Student: The target is an EF-hand domain-containing protein.

Target sequence: MGNKIVTFTEEQLEDYEDCTFFTRKEILRVQKKFFSISNNTVPKSMIKNEASRIAIPLNVIEKLPELKENPFRTRICQVFSKDGSGDQTFEDFLDMLSIFSEQATRDMKVFYAFKIYDFDNDNHIGCEDICTALRLLTHNELSVEEMVQVYEKAMEEGDVDGDGKLSFIEFHHVILRSPEFFSTFHIRI

Starting minibinder: LSEKDKEFLAILQKVIDLVFGEADEAVERAKEEFDDEELVEELSEFIYYNARVALSLLFIFKKAIQ

Computed backbone of the complex, before any changes:
């Protein structure tokens, strides 16, 4: 009588391995973490649709040690939340940690960085997005004039078509010339 | 470097100093709250890592000088 709780089916584990940058061992470790932070709201077995349906609230996720001192923590949680609320299912949580892992490709990290900084979700990084980022980073310690200077400098270097915003392609080109980004866009598991 | 470039770099340095200043304060709060040296060291690693992740946006703006 060696009954074990089956956390995931073989098909689920294969899908998670194919869709993330994690091994099976890492996927199971992430599930243990997700279960442990859930305060009994998440079942140990997720062989049906629990992994895509049952969510942990934003106010729990953003207070994790990995996130709680990140000034963008709420935006990060929202970007990786499929419904945009910042509440996270296991699959949302797994995707977030996968993108921040060392194994994630540079293109994937740039794509999600763009989504994080695109606060108004218009597929461009404009003046309001840069000001929002600077306010979060500095707890509103920059003047409007200081924020405008940063915005203007960013547009001088990256805004090829002169529309006052950075497209994803323009953003990507700027980031590729900044290798420091890739070493800092990382969460340890 | 032009005077405008020097002013811009001063703004970037101010942002960096504010972010790491907040991180230093968070580390001090962790030391005051917890006696466990291993826990405090782990929390400190997360705190400074989060500061560096948050500053990754500045690499876009840093390119404007180079």
């Amino acid at each position: 009588m060696g009954n074990k709780i089956v956390t995931f089916t073989e098909e689920q584990l294969e899908d998670y391995e194919d869709c993330t940058f994690f091994t099976r061992k890492e996927i199971l470790r992430v599930q243990k973490k997700f279960f442990s932070i859930s305060n009994n709201t998440v079942p140990k077995s997720m062989i049906k649709n629990e992994a895509s349906r049952i969510a942990i609230p934003l106010n729990v996720i953003e207070k994790l040690p990995e996130l709680k001192e990140n000034p963008f923590r709420t935006r990060i949680c929202q970007v990786f939340s499929k419904d945009g609320s910042g509440d996270q299912t296991f699959e949302d949580f797994l995707d977030m940690l996968s993108i921040f892992s060392e194994q994630a490709t540079r293109d994937m990290k740039v794509f999600y960085a763009f989504k994080i900084y695109d606060f108004d979700n218009d597929n461009h990084i404009g003046c309001e997005d840069i000001c929002t980022a600077l306010r979060l980073l500095t707890h509103n310690e920059l003047s409007v004039e200081e924020m405008v200077q940063v915005y203007e400098k960013a547009m001088e270097e990256g805004d090829v078509d002169g529309d006052g915003k950075l497209s994803f392609i323009e953003f990507h080109h700027v980031i590729l010339r900044s290798p420091e980004f890739f070493s800092t866009f990382h969460i340890r598991i | 470097l032009s005077e405008k470039d020097k002013e811009f770099l001063a703004i970037l340095q101010k942002v960096i100093d504010l972010v790491f200043g907040e991180a230093d304060e968070a580390v001090e709060r962790a030391k005051e709250e917890f006696d466990d040296e291993e826990l405090v060291e782990e929390l400190s690693e997360f705190i400074y890592y989060n500061a560096r992740v948050a500053l990754s946006l500045l690499f876009i703006f840093k390119k404007a000088i180079q």

Tutor: All structures and outcomes here are a model's predictions, plausible but never checked by measurement.

Student: Binder E22 rests against target H139. Does E22→Y tend to improve or spoil binding?

Tutor: It tends to improve predicted binding, and this mutant becomes the parent. The tyrosine keeps the H139 contact, lies against target T138 and hydrogen-bonds to its backbone. The ring probably covers this helix end and loop better than glutamate does.

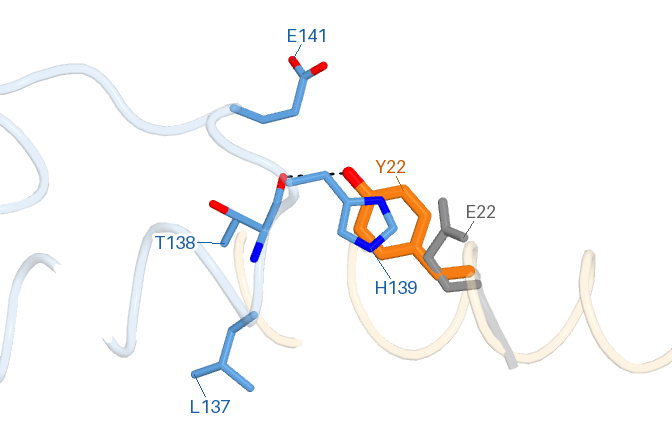
E22→Y near target T138 and H139, with the old side chain gray, the new one orange and target residues blue. Only one of the repeated predictions is pictured each time, with dashes for its possible hydrogen bonds; some don't hold up in repeat predictions, and the text doesn't count them.

Student: Binder S56 touches target F181. How does S56→P compare with the parent?

Tutor: It probably matches the parent, which stays. Proline also touches F181, and binder V53 gains contact with target T184. Proline often strains a helix, but no net cost shows here.

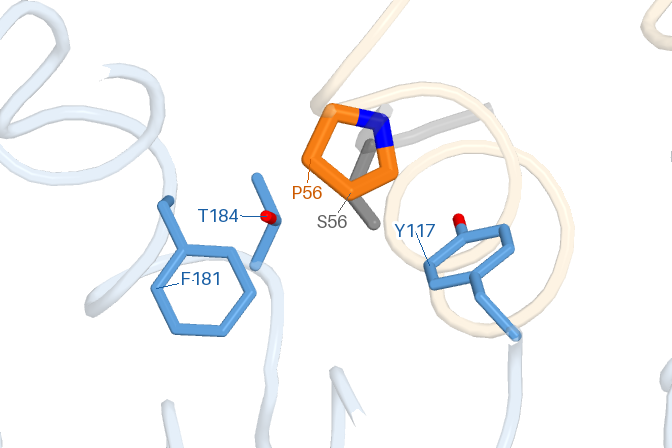
S56→P near target Y117, F181 and T184.

Student: Binder E7 only grazes target Q149. Does E7→M leave binding unchanged?

Tutor: Yes, predicted binding is about the same, so E7 stays. Methionine also just brushes Q149, probably too lightly to matter.

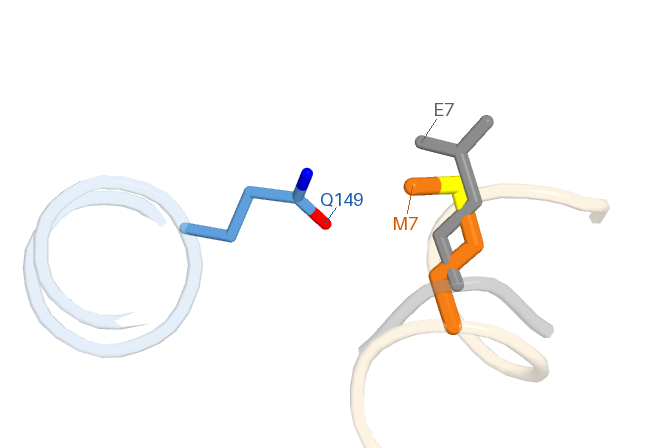
E7→M beside target Q149.

Student: Binder A54 sits against target P71 and F72. Is it true that A54→S would leave binding unaffected?

Tutor: Yes, essentially unaffected in the model, and the parent stays. The serine keeps F72, loses P71 and makes a backbone hydrogen bond with target Y117. These small changes may cancel.

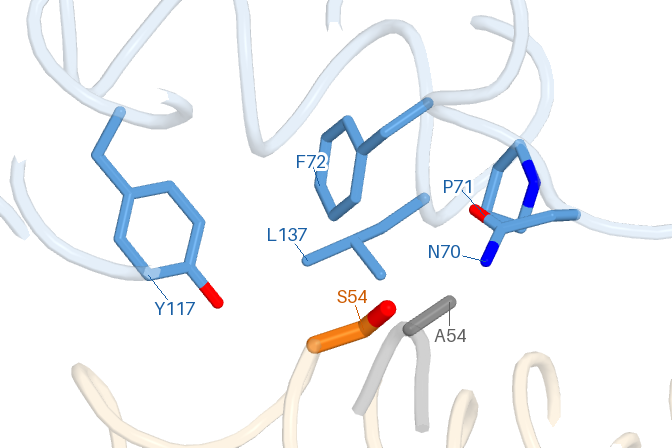
A54→S near target P71, F72 and Y117.

Student: Binder N50 hydrogen-bonds to the backbone of target E66 and touches N70, while binder L57 meets target Y117 and F171. Is N50→S + L57→M a worse binder than the parent?

Tutor: No, it is predicted to bind about the same, and neither substitution is kept. Serine preserves both contacts, and methionine holds Y117 but loses F171. Each probably resembles the old residue enough to stand in for it.

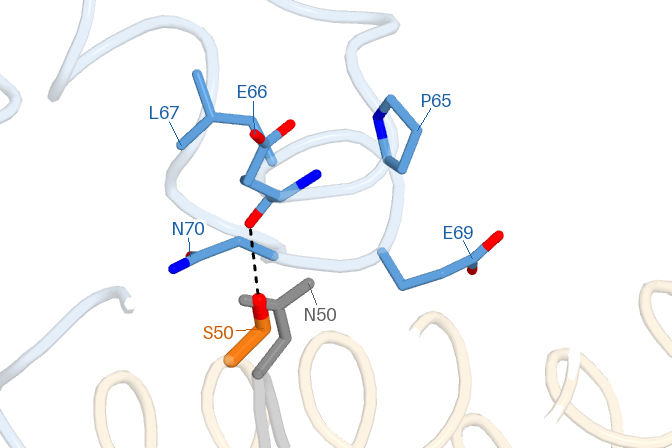
N50→S beside the target loop carrying E66, E69 and N70.

Student: Binder E7 skims target Q149, and binder I65 leans on target K153. Does E7→H + I65→Y tend to help or hurt?

Tutor: It seems to do neither in the predictions, so the parent stands. Histidine hydrogen-bonds to Q149, while tyrosine finds no lasting contact. A gain may offset a loss, though this mutant cannot separate them.

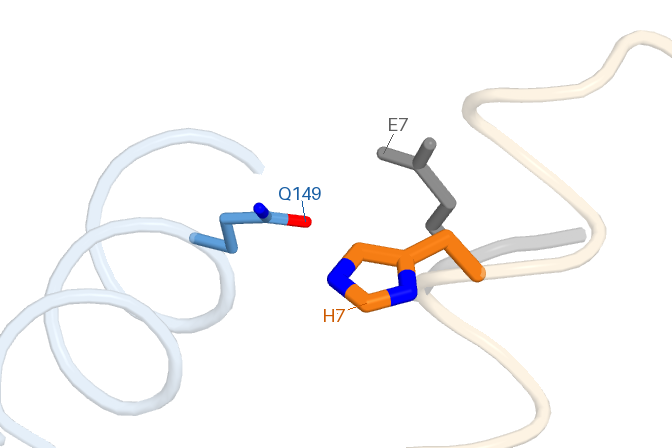
E7→H beside target Q149.

Student: Binder Y22 contacts target T138 and H139 and hydrogen-bonds to the T138 backbone. How do you rate Y22→F against the parent?

Tutor: It probably matches it, and Y22 stays. Phenylalanine touches both residues without the hydrogen bond, which suggests that the ring matters more than the hydroxyl.

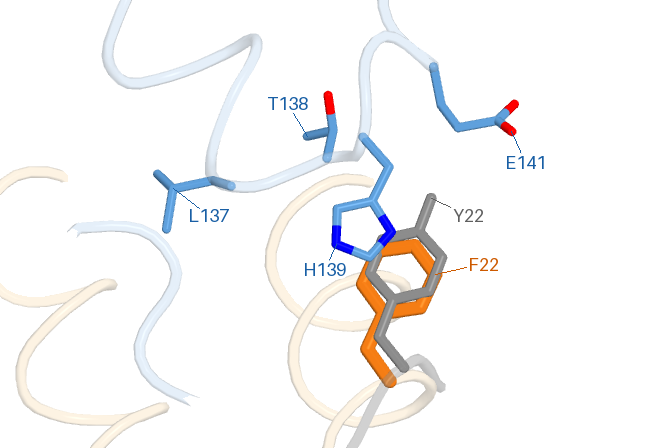
Y22→F near target T138 and H139.

Student: Binder I60 nestles against target V174, I175, S178 and F181. Does I60→N leave binding unchanged?

Tutor: No, predicted binding goes up, making this the parent. Asparagine touches target E157 instead. Binder K14 and Y22 gain hydrogen bonds to target E141, and binder Y49 reaches target F185, while binder V15 and Y22 lose target T138. Giving up hydrophobic contacts usually costs something, so the local chemistry does not explain the gain. The adjustments elsewhere may contribute.

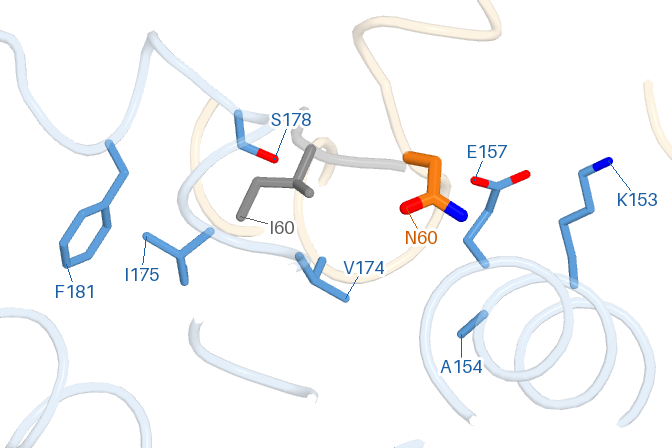
I60→N among target E157, V174, I175, S178 and F181.

Student: Binder E42 forms a salt bridge with target R188. Would E42→L leave binding unaffected?

Tutor: Yes, computed binding is essentially unaffected, and E42 stays. Leucine makes no stable contact with the target. The bridge is probably worth little, as is common where water competes for the charges.

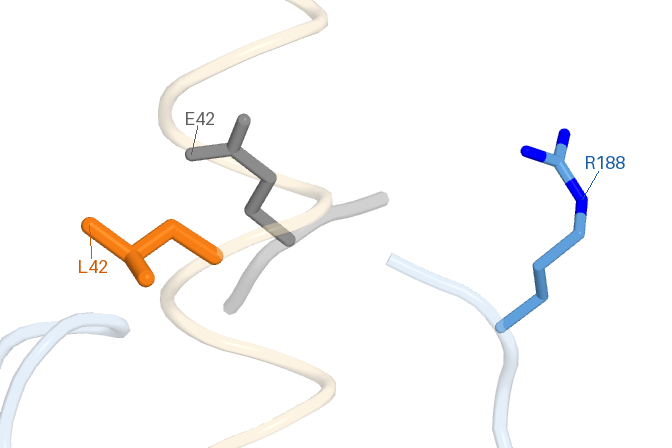
E42→L near target R188.

Student: Binder K4 has no persistent target contact, and binder F8 lies against target V150 and K153. Is K4→R + F8→V worse than the parent?

Tutor: Yes, it is predicted to bind worse and is set aside. Arginine just reaches K153, and valine touches target Q149 and K153. Binder I11 and L12 pick up V150, but the hydrogen bonds from binder K14 and Y22 to target E141 disappear. Those losses may matter, though neither substitution can be blamed alone.

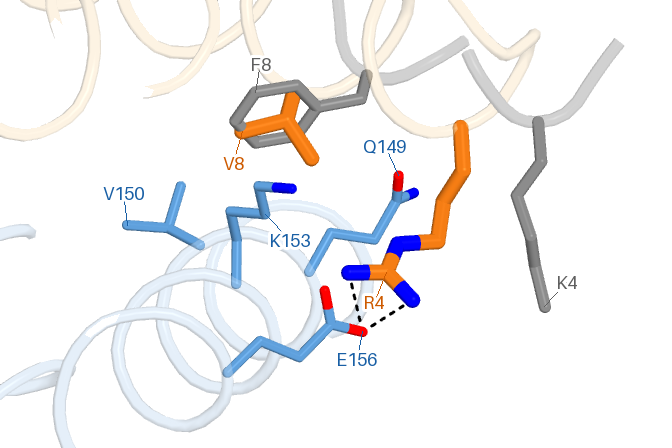
K4→R + F8→V near target Q149, V150 and K153.

Student: Binder Y22 now touches target H139 and hydrogen-bonds to E141. Does Y22→K tend to improve or spoil binding?

Tutor: It spoils predicted binding badly, so Y22 remains. Lysine still touches H139 and forms a salt bridge with E141, but the binder shifts, and its Y49 loses a hydrogen bond to the backbone of target F181. Since glutamate and lysine both trail tyrosine while phenylalanine matches it, this site probably prefers a ring to either charge.

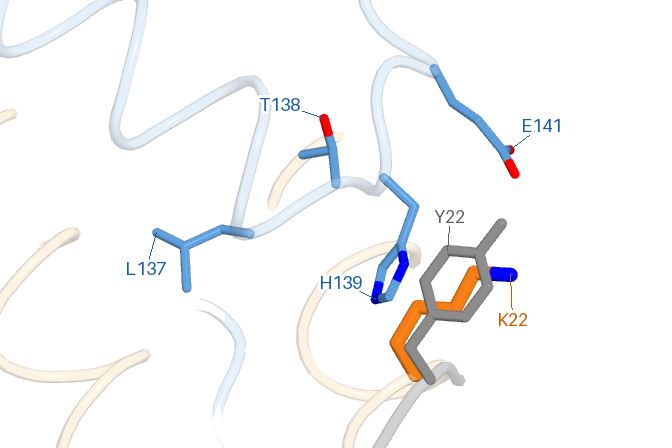
Y22→K near target H139 and E141.

Student: Binder Y49 contacts target F181, S183 and F185 and hydrogen-bonds to the F181 backbone, while binder N60 touches target E157. How does Y49→S + N60→A compare with the parent?

Tutor: It probably outperforms the parent by a wide margin, and it takes over. Serine only brushes target H186, and alanine grazes target I175 and S178. The binder settles into a different position, with its I11 gaining target L142 and V150 and its V15 gaining target L137, although the hydrogen bonds to target E141 go. Smaller side chains on the second helix may let the first sit better on that hydrophobic surface. The credit belongs to the pair.

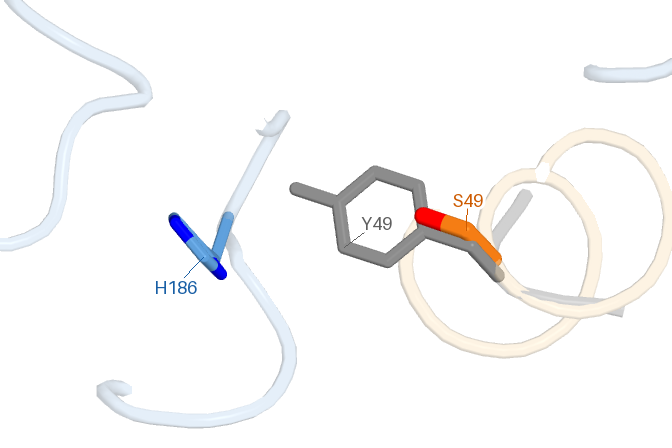
Y49→S near target H186, with the old binder laid onto the new pose.

Student: Binder F8 still meets target V150 and K153, and binder L58 lightly touches target L137. Does F8→V + L58→V leave binding unchanged?

Tutor: No, modelled binding goes up, and both substitutions enter the parent. Binder V8 touches target Q149 and K153, while V58 still only skims L137. Binder E7 gains a hydrogen bond to Q149, binder L12 reaches V150, and binder F59 meets target T184. Less bulk may let neighbors approach. Yet F8→V is also in the poorer mutant with K4→R, so its value may depend on the accompanying substitution or on the parent.

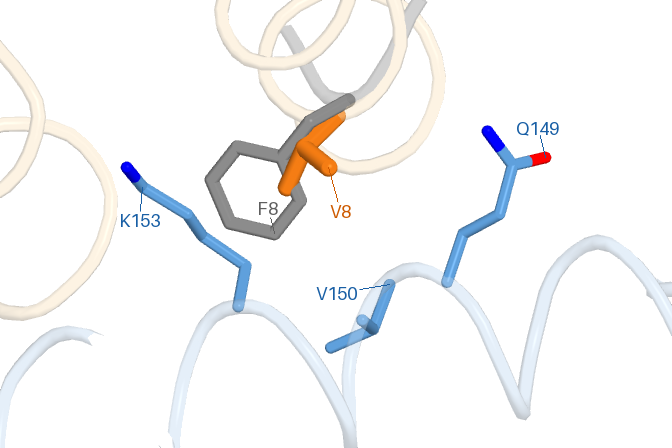
F8→V near target Q149, V150 and K153.

Student: Binder I11 lies among target L142, E146, Q149 and V150. Is it true that I11→N would leave binding unaffected?

Tutor: Yes, essentially no change is predicted, and I11 stays. Asparagine loses L142 and V150 but hydrogen-bonds to Q149 and the E146 backbone, while binder V8 picks up V150. The site mixes polar and hydrophobic groups, which may be why either residue serves.

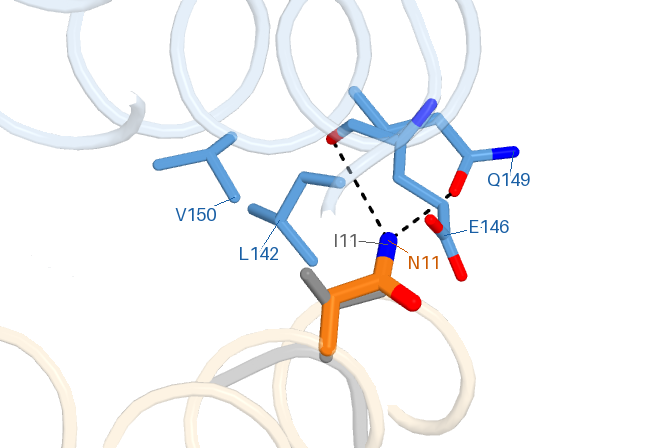
I11→N among target L142, E146, Q149 and V150.

Student: Binder V15 fits against target L137, T138 and L142. Does V15→I make a worse binder?

Tutor: No, it is expected to bind about the same, so V15 stays. Isoleucine meets the same residues, and its extra carbon apparently adds little.

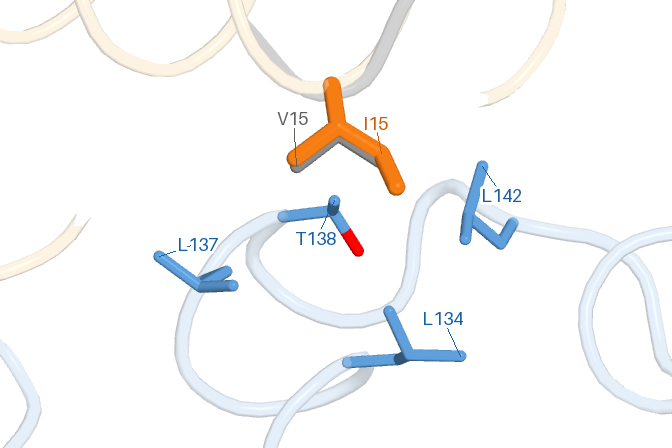
V15→I near target L137, T138 and L142.

Student: Binder L39 has no lasting target contact, and binder A54 adjoins target P71 and F72. Does L39→E + A54→S tend to improve or spoil binding?

Tutor: It seems to do neither in the model, and the parent stays. Glutamate likewise finds no steady partner, and serine keeps both contacts, so the interface probably changes little.

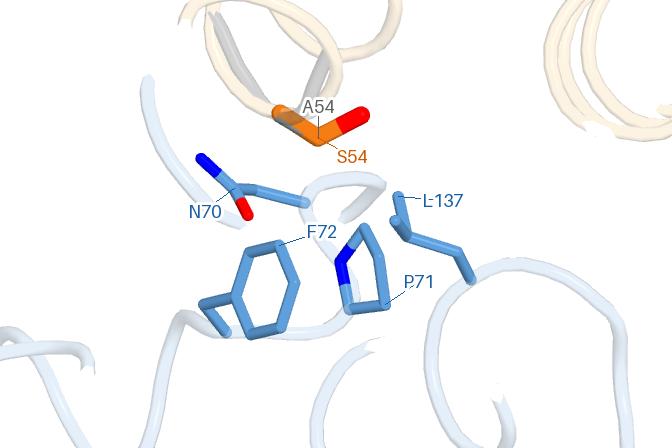
A54→S near target N70, P71 and F72.

Student: Which design comes out best overall?

Tutor: The one carrying F8→V + E22→Y + Y49→S + L58→V + I60→A relative to the start. It is predicted to bind far better, with a confidently modelled interface.

Final sequence: LSEKDKEVLAILQKVIDLVFGYADEAVERAKEEFDDEELVEELSEFIYSNARVALSLVFAFKKAIQ

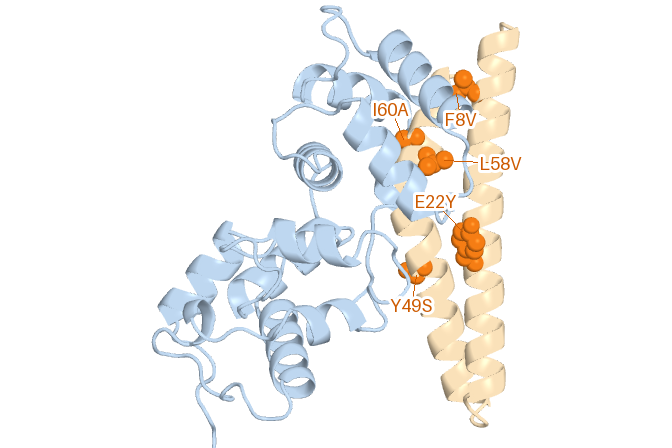
The final complex, with the target pale blue, the binder pale orange and side chains that differ from the start as orange spheres.

Student: What does this target want from a binder?

Tutor: On the binder's first helix, the predictions favor an aromatic ring at 22 against target T138 and H139. Hydrophobic side chains at binder 11, 12, 15 and 19 cover target L137, L142 and V150, although asparagine serves equally at 11, as does isoleucine at 15.

On the second helix, binder N50 hydrogen-bonds to the backbone of the target loop from P65 to N70, and a small residue at binder 54 fits against target P71 and F72. Binder L57 meets target Y117, F171, I175 and F181, and binder F61 lies against target V150 and A154, though no mutant tests either alone. The predictions also favor small residues at binder 49 and 60 together, and then valines at 8 and 58 together.

They argue against a charged residue at binder 22, even one that forms a salt bridge, and against K4→R + F8→V in the parent where it appears. An extra polar contact alone is a poor guide here, and how the two helices sit on the target seems to count for more.